The starting design is an antibody Fv that sits against a loop of a 4-fold beta flower domain-containing protein from Staphylococcus. All the structures and binding effects described here are computed, and none has been measured.

Target sequence: MNFYDRNGNATAYTEDNTHVYLFNGKAVVYFQCNKVYGFNGSHLGWFENGCIRDLKGKCVMFSSKASGGPIKPIKNKAPGKNIKEDMPIKKNRKQVKIKNIYHIAWSRLSGIDFLLQGV

Starting design: VH: EVQLLESGGGLVQPGGSLRLSCAASGFTDNFPSSSWVRQAPGKGLEWVSSISGDGDTTYYADSVKGRFTISRDNSKNTLYLQMNSLRAEDTAVYYCARSLYRGGGGYISMAVWGQGTTVTVSS VL: QAVLTQPASLSASPGASASLTCTLRSGILVSRNDIYWYQQKPGSPPQYLLRYDPYLGKQQGSGVPSRFSGSKDASANAGILLISGLQSEDEADYYCMISHNNSYVFGGGTKLTVL

A model of the two together, with the target as the first chain:
């Protein structure tokens, strides 16, 4: 499952619906239920209805199964996958942030900037 | 501090088999991904195979697919390379290498290297 | 076409700087790939020097002098290992490496001579 940014570029992917990788092989976030966590333990947002959303409920990235949210661009060809790096040690999860209402706007964070918050 | 020691190299005829081992010492509870890299006499480095820390994912160079099998036994902190159907072009020094965690930089691939073990495939 | 291309040799004087290039094949963008650098002295195994991450920048190996630095030249599609203040012990073979297409790929190596 590929995750596309607001410009239609494939930024990240998952193969087990739990761990998310950049195409360069770096593991960047994981899902706990519908919550998105960095490996540093930070709660970054939610994964619901095929969309990764930020803490304000705004879409950061979408999959082919996305429903609702902003109008999606045409998906560009995804790059090839590199060798996966070792999964980082998951630090203790920090307190879950208050869940905002699902917003129809795009996040101000780029897909990369959102994912790097967990590093 | 982590130290890597390869063993199992030697002289073998074409079509033969060898099993290389790489023992790690000074190890913490962390089991990072590991790799085999070879170097033919007077030549550069060639990646052969890699395995994930849990052992569930393996990768092979096209030149060795179907002939070589990488494995690990984390209870013994040991990496293996089973080499079958050996060819003259497999003649090289074989190094094991291991990734290392560097805090905010994540894991660094092939950050720690052993001394190498020599494999010679000759009639 | 080789995935990574390095010049076979390079010479520089003690105290000078050496700039070692690692050019990626057309279609593999230096802006999207981590570039690893390894040093190998005669009779010794390779040693990790540094990695240049497209997002996080340089990650230096333990004990590697600060005079070793990494960068990228996007217009040439190349990674660069810069060695400043060259010393005689810097004479070695230098390899770049990337992950590409579920494989690791080394460059052919550059033999650095300090004269």
């Amino acid at each position: 499952m590929n995750f596309y940014d607001r410009n239609g570029n494939a930024t990240a992917y998952t193969e087990d619906n739990t761990h998310v990788y950049l195409f360069n092989g770096k593991a960047v976030v994981y899902f706990q239920c519908n919550k998105v966590y960095g490996f540093n333990g930070s709660h970054l947002g939610w994964f619901e209805n095929g969309c990764i959303r930020d803490l304000k409920g705004k879409c950061v990235m979408f999959s082919s199964k996305a429903s609702g949210g902003p109008i999606k661009p045409i998906k560009n060809k995804a790059p090839g996958k590199n060798i996966k790096e070792d999964m980082p040690i998951k630090k203790n999860r920090k307190q879950v942030k208050i869940k905002n209402i699902y917003h129809i706007a795009w996040s101000r964070l780029s897909g990369i900037d959102f994912l790097l918050q967990g590093v | 501090e982590v130290q890597l020691l390869e063993s199992g190299g030697g002289l073998v005829q074409p079509g033969g088999s060898l099993r290389l081992s790489c023992a790690a010492s000074g190890f913490t509870d962390n089991f990072p991904s590991s790799s085999w890299v070879r170097q033919a006499p007077g030549k550069g480095l060639e990646w052969v195979s890699s395995i994930s820390g849990d052992g569930d994912t393996t990768y092979y160079a096209d030149s060795v697919k179907g002939r070589f099998t990488i494995s690990r036994d984390n209870s013994k902190n040991t990496l293996y390379l089973q080499m079958n159907s050996l060819r003259a072009e497999d003649t090289a020094v074989y190094y094991c290498a291991r990734s290392l965690y560097r805090g905010g930089g994540g894991y660094i691939s092939m950050a720690v290297w052993g001394q190498g073990t020599t494999v010679t495939v000759s009639s | 076409q080789a995935v990574l291309t390095q010049p076979a040799s390079l010479s520089a004087s003690p105290g000078a700087s050496a700039s070692l290039t690692c050019t990626l094949r057309s279609g593999i963008l230096v802006s999207r790939n981590d570039i690893y650098w390894y040093q190998q002295k005669p009779g010794s195994p390779p040693q990790y020097l540094l990695r240049y991450d497209p997002y996080l920048g340089k990650q230096q190996g333990s004990g590697v002098p600060s005079r070793f630095s990494g960068s990228k030249d996007a217009s040439a599609n190349a990674g660069i290992l810069l060695i400043s203040g060259l010393q005689s012990e810097d004479e070695a073979d230098y390899y770049c490496m990337i992950s590409h297409n579920n494989s690791y790929v080394f460059g052919g190596g550059t033999k650095l001579t300090v004269l």

Residues are numbered sequentially along each chain, not by an antibody scheme. Light Asn33 and Ser99 hydrogen-bond to target Asn82, while heavy Trp47, heavy Tyr59 and light Tyr104 gather around target Ile83. Further along, light Arg51 pairs with target Glu85, and heavy Ser33, Ser99 and Tyr107 meet target Asp86. Away from this loop, light Tyr55 rests against target Leu22 and Ile112. Each candidate is made from the current lead, the best design so far.

The first candidate combines heavy Y107N with light S99Y, and predicted affinity is lower. Heavy Tyr107 lies against target Asp86 in the starting design, and light Ser99 bonds to target Asn82 and the Ile83 backbone. The candidate has no reliable bound structure, so losing one ring or crowding in another could be responsible.

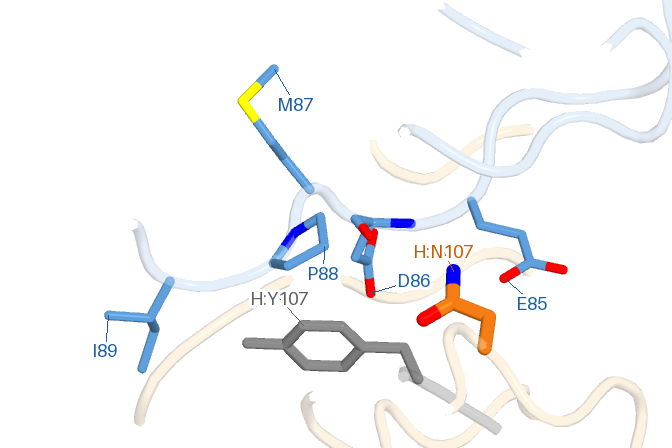
Heavy Y107N near target Glu85 to Ile89, with the old side chain in gray, the new one in orange and target residues in blue. Here and below, any dashes link polar atoms that lie close in one sampled model; the text follows the consensus of the predictions, so the two can differ.

With light R32I and N102R, the modelled interaction gets stronger. Light position 32 only grazes the target before and after. Light Arg102, in CDR-L3, keeps the backbone hydrogen bond to target Lys81 and adds a salt bridge to target Glu15, which may outweigh bringing a positive charge near that lysine. Neither change is tested alone, and both go into the current lead.

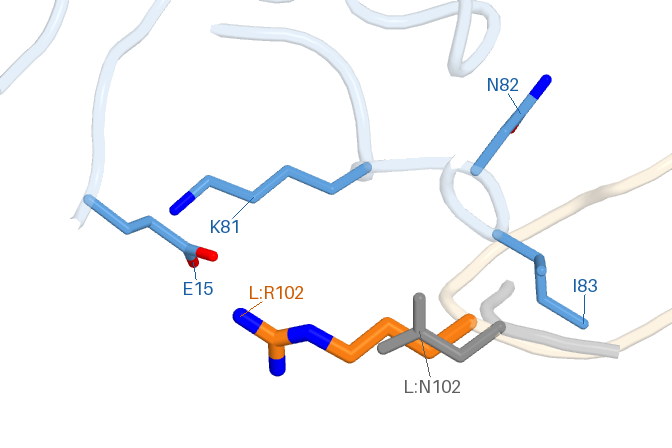
Light N102R with target Glu15, Lys81, Asn82 and Ile83.

Light N33Y together with light H100M is expected to hurt a great deal. In the current lead, light Asn33 hydrogen-bonds to target Asn82, which light His100 merely brushes. A bulky tyrosine plausibly disrupts that close polar pairing, but the new complex is too uncertain to inspect.

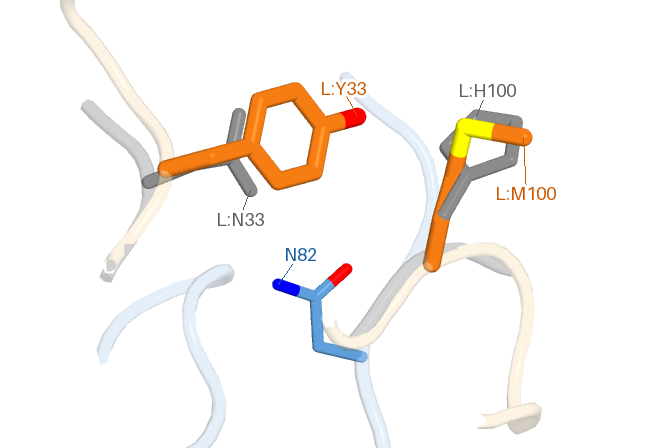
Light N33Y and H100M beside target Asn82.

Heavy P32L, a single change in CDR-H1, lowers predicted affinity. Proline and leucine both make only glancing contact with target Asp86, so the local contacts offer no explanation. Elsewhere, light Arg102 loses its salt bridge to target Glu15 and its closeness to the charge of target Lys81. The current lead stands.

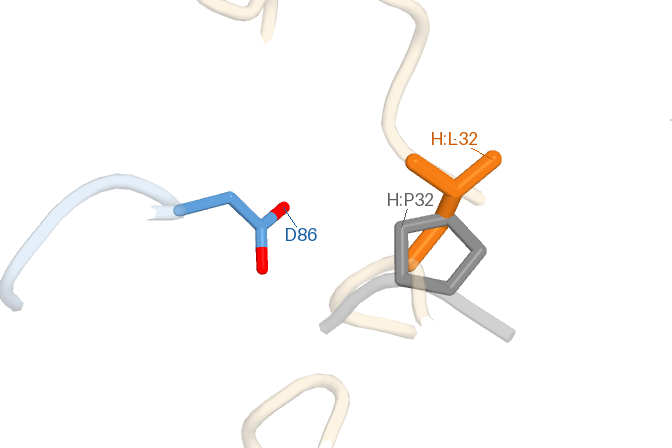
Heavy P32L next to target Asp86.

Pairing heavy S33G with heavy Y59F makes the modelled interaction much weaker. Each change deletes a hydroxyl: heavy Ser33 bonds to target Asp86 through both side chain and backbone, and heavy Tyr59 here reaches the backbone of target Lys84 while leaning on Ile83. Lost hydrogen bonds are a likely cause, though no dependable pose emerges to confirm it.

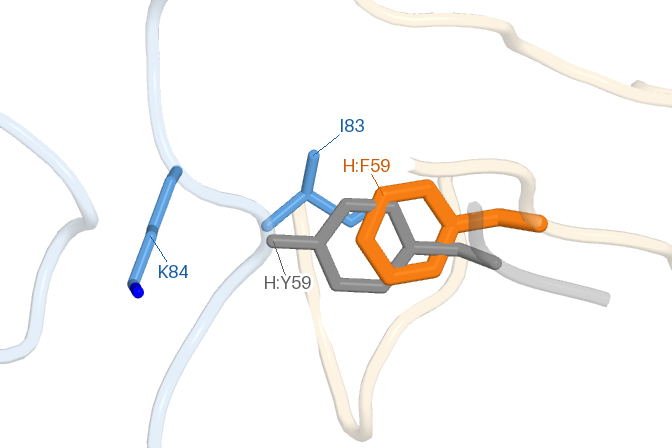
Heavy Y59F with target Ile83 and Lys84.

Next comes heavy F31K, and predicted affinity is higher. Neither residue at this CDR-H1 position holds a lasting contact with the target, so the effect is probably indirect. The new packing appears in CDR-H3, where heavy Tyr101 meets target Ile89 and heavy Tyr107 meets target Met87 and Pro88. Although light Arg102 loses its bridge to target Glu15, this becomes the current lead.

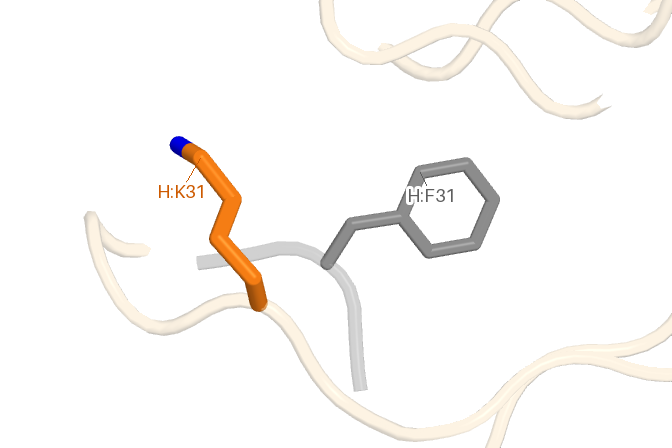
Heavy F31K, with no target residue close enough to draw.

Light R51Q plus light Y104V sends predicted affinity far lower. Light Arg51, a framework residue, forms a salt bridge with target Glu85 despite the nearby positive charge of target Lys26, and light Tyr104 presses on target Ile83. Glutamine lacks the charge and valine the reach, so either could matter, but the candidate cannot be placed on the target with confidence.

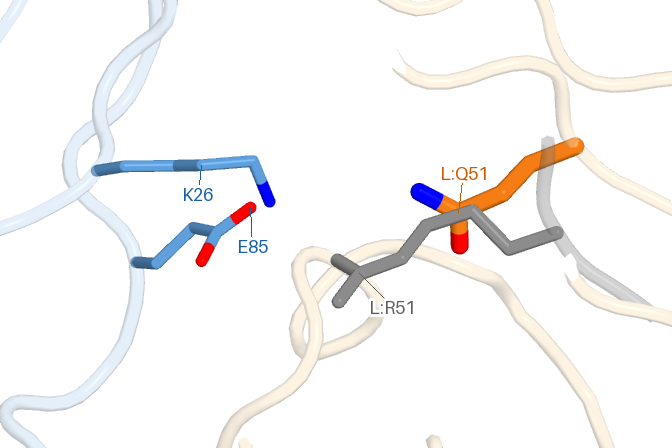
Light R51Q with target Lys26 and Glu85.

When heavy Y59R is combined with light R102A, the modelled interaction gets much weaker. The heavy change puts a charge where an aromatic ring covers the hydrophobic target Ile83. Light Arg102 bonds to target Lys81 through its backbone, which alanine could in principle still do. That casts suspicion on the heavy change, though there is no trustworthy structure to check.

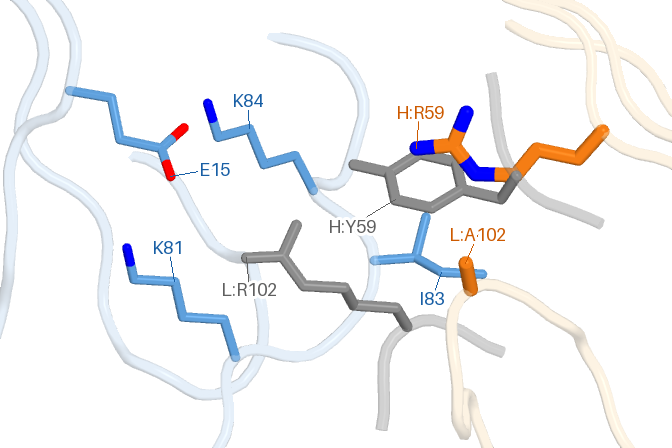
Light R102A and heavy Y59R with target Glu15, Lys81, Ile83 and Lys84.

Heavy N30M with light R102E leaves predicted affinity about the same. Heavy position 30 gives up a faint touch on target Ile89, and heavy Tyr107 slips off target Pro88. Light Glu102 keeps the backbone bond to target Lys81 without the like-charge pairing, which suggests that this bond is indifferent to the side chain's charge. Neither change is kept.

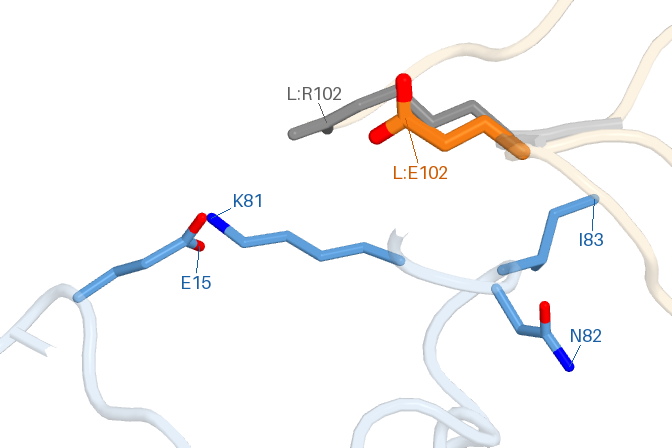
Light R102E with target Glu15, Lys81, Asn82 and Ile83.

Light D34N, in CDR-L1, is expected to help. In the current lead, the aspartate forms a salt bridge with target Lys26 but also lies close to the negative target Glu85. Asparagine has nearly the same shape without the charge, and it hydrogen-bonds to that glutamate. Turning a repulsion into a bond seems worth losing both the bridge and the contact of heavy Tyr107 with target Pro88. The change is carried forward.

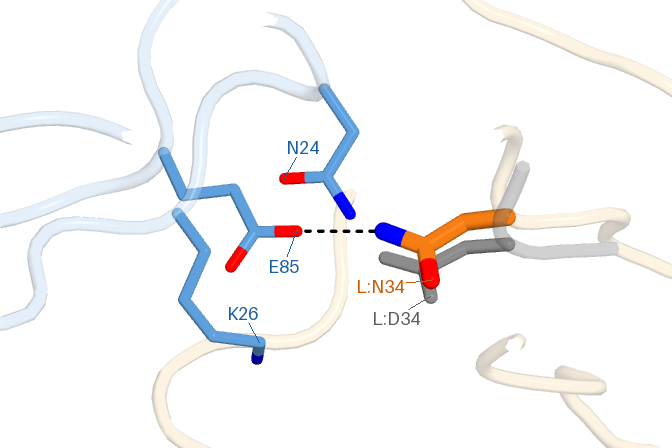
Light D34N among target Asn24, Lys26 and Glu85.

After heavy D56S, the modelled interaction is essentially unchanged. This CDR-H2 position has no persistent target contact as either aspartate or serine. Light Arg102 settles against target Lys81 without evident benefit, and the current lead stays as it is.

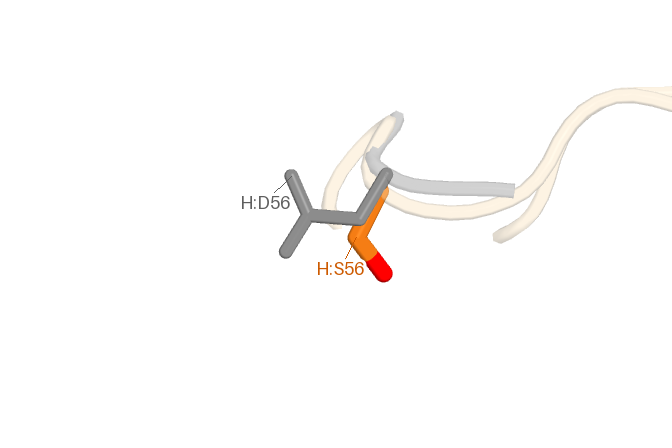
Heavy D56S, with no target residue near enough to show.

A candidate carrying heavy G105K and light S103M also has about the same predicted affinity as the current lead. Heavy position 105 goes from skimming target Lys26 to bonding with it through the binder's backbone, while light position 103 stays at the fringe of target Ile83. Light Arg102 gains packing against target Lys81, but heavy Ser99 loses its bond to target Asp86. These shifts may cancel, and the pair is set aside.

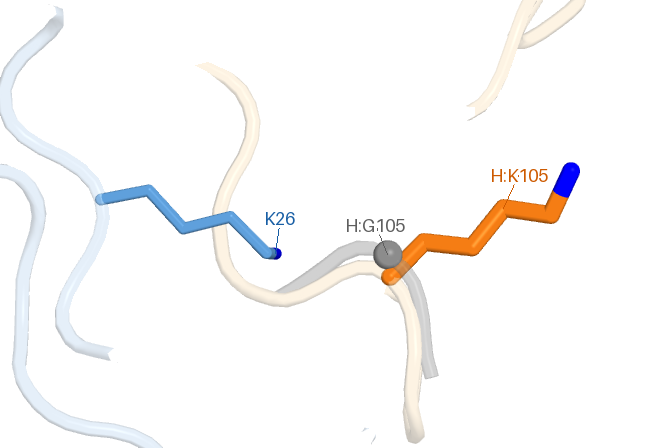
Heavy G105K beside target Lys26.

Heavy P32L and D56S now return together, and the modelled interaction gets stronger. Heavy Leu32 still only brushes target Asp86, and heavy Ser56 has no stable contact. Around them, however, the backbones of heavy Gly53 and Tyr107 gain bonds to target Asp86 and Glu85 respectively, and that tyrosine regains target Pro88. Light Arg51 is no longer close to target Lys26, while the bonds from heavy Ser99 to target Asp86 and light Asn34 to target Glu85 disappear.

Since P32L alone is unfavorable in an earlier lead and D56S alone is neutral, the benefit appears to depend on context, perhaps through a resettling of the loops. Both changes join the current lead.

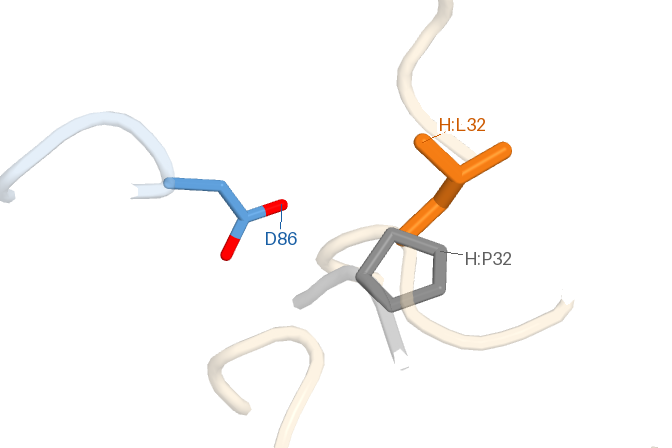
Heavy P32L shown with target Asp86.

Heavy S33H with heavy Y59G is expected to hurt. Histidine keeps the backbone bond to target Asp86 but loses the one made by the serine side chain, and glycine gives up the tyrosine's packing against target Ile83. Heavy Ser99 recovers its bond to target Asp86, apparently too little to compensate, and light Arg102 comes near the like charge of target Lys84.

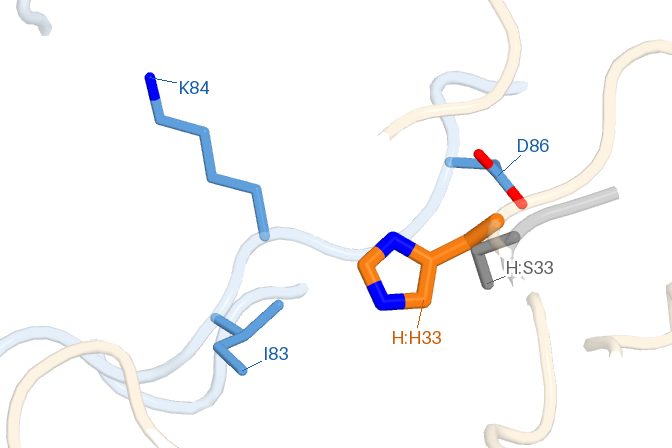
Heavy S33H with target Ile83, Lys84 and Asp86.

For light N33D and S99G, predicted affinity is far lower. Both positions still hydrogen-bond to target Asn82, but glycine loses the serine's packing there and its bond to the target Ile83 backbone. Other bonds reshuffle around target Lys26, Glu85 and Asp86, with those from the heavy Gly53 and Tyr107 backbones lost. The missing serine side chain is a plausible cause, though the new negative charge may contribute.

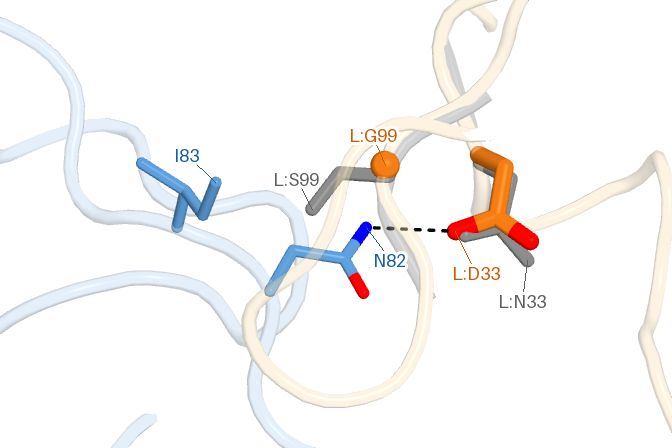
Light S99G and N33D with target Asn82 and Ile83.

Light S99A alongside light Y104H makes the modelled interaction much weaker. Alanine preserves the backbone bond and packing with target Asn82, but it has no hydroxyl to offer the target Ile83 backbone. Histidine still touches that isoleucine, with a smaller and more polar ring. Either difference could account for the drop.

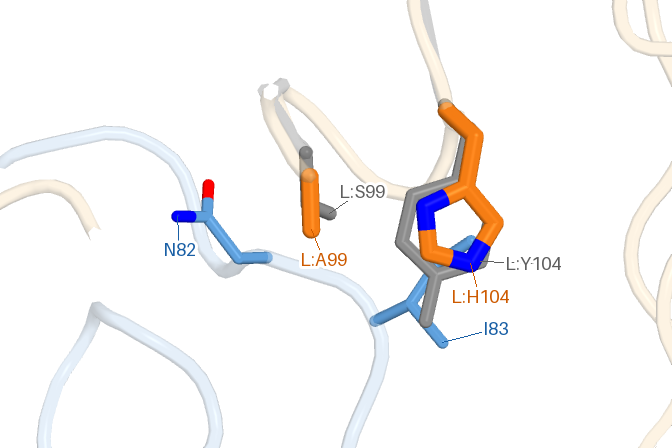
Light S99A and Y104H with target Asn82 and Ile83.

With heavy G106P and light Y104R, predicted affinity is lower. Proline loses the glycine's slight contacts with target Lys26 and Glu85, and neighboring heavy Tyr107 loses its backbone bond to that glutamate, possibly because proline restricts the loop. Light Arg104 still lies against target Ile83 but may cover it less well than a ring, and light Arg51 is again near target Lys26. Neither change is adopted.

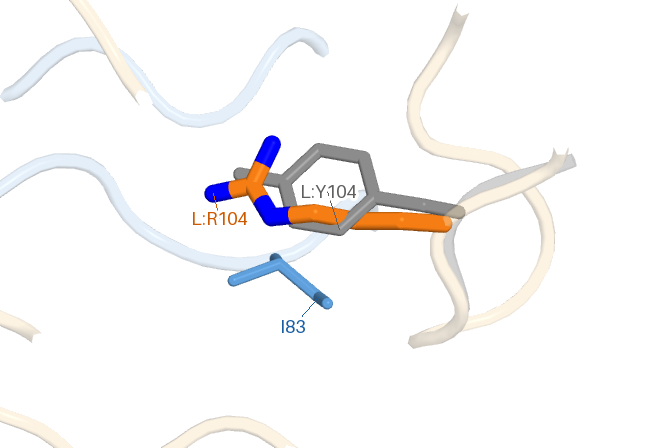
Light Y104R against target Ile83.

The best design overall carries heavy F31K, P32L and D56S with light R32I, D34N and N102R. Its predicted affinity is far higher than that of the starting design, and its interface is modelled with confidence.

Final design: VH: EVQLLESGGGLVQPGGSLRLSCAASGFTDNKLSSSWVRQAPGKGLEWVSSISGDGSTTYYADSVKGRFTISRDNSKNTLYLQMNSLRAEDTAVYYCARSLYRGGGGYISMAVWGQGTTVTVSS VL: QAVLTQPASLSASPGASASLTCTLRSGILVSINNIYWYQQKPGSPPQYLLRYDPYLGKQQGSGVPSRFSGSKDASANAGILLISGLQSEDEADYYCMISHNRSYVFGGGTKLTVL

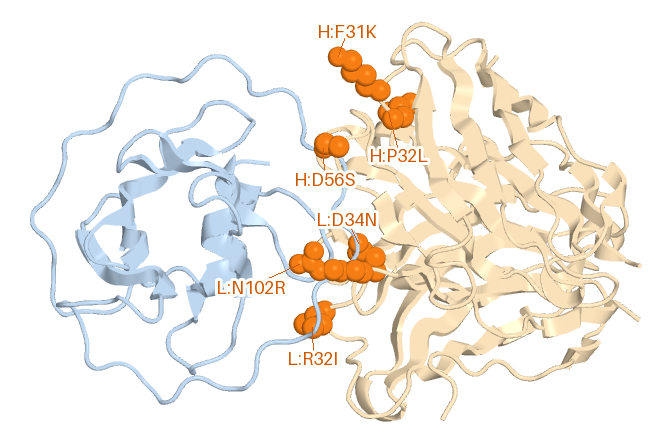
The whole final complex, with the target in pale blue, the binder in pale orange and side chains that differ from the start as orange spheres.

The predictions favor a binder that follows the target loop from Lys81 to Pro88 closely. Target Asn82 and the Ile83 backbone suit small polar partners, light Asn33 and Ser99. The target Ile83 side chain suits the aromatic rings of heavy Trp47, heavy Tyr59 and light Tyr104. Target Asp86 takes hydrogen bonds from heavy Ser33 and the heavy Gly53 backbone, with heavy Tyr107 lying across it and target Pro88. Near target Glu85, the preferred arrangement is a positive light Arg51 and a neutral amide at light position 34.

Around that core, light Tyr55 covers target Leu22 and Ile112, light Ile32 meets target Pro79, and the heavy Gly104 backbone bonds to target Lys26. Light position 102 holds the target Lys81 backbone with several different side chains, and arginine there can also reach target Glu15.

The predictions argue against placing an acid beside target Glu85, stripping the rings around target Ile83, or replacing light Ser99 or heavy Ser33, although the evidence on the rings and serines comes from paired changes. They favor keeping that core intact and varying its edges, such as heavy positions 31, 32 and 56, where a residue with little target contact may still shape how its neighbors fit.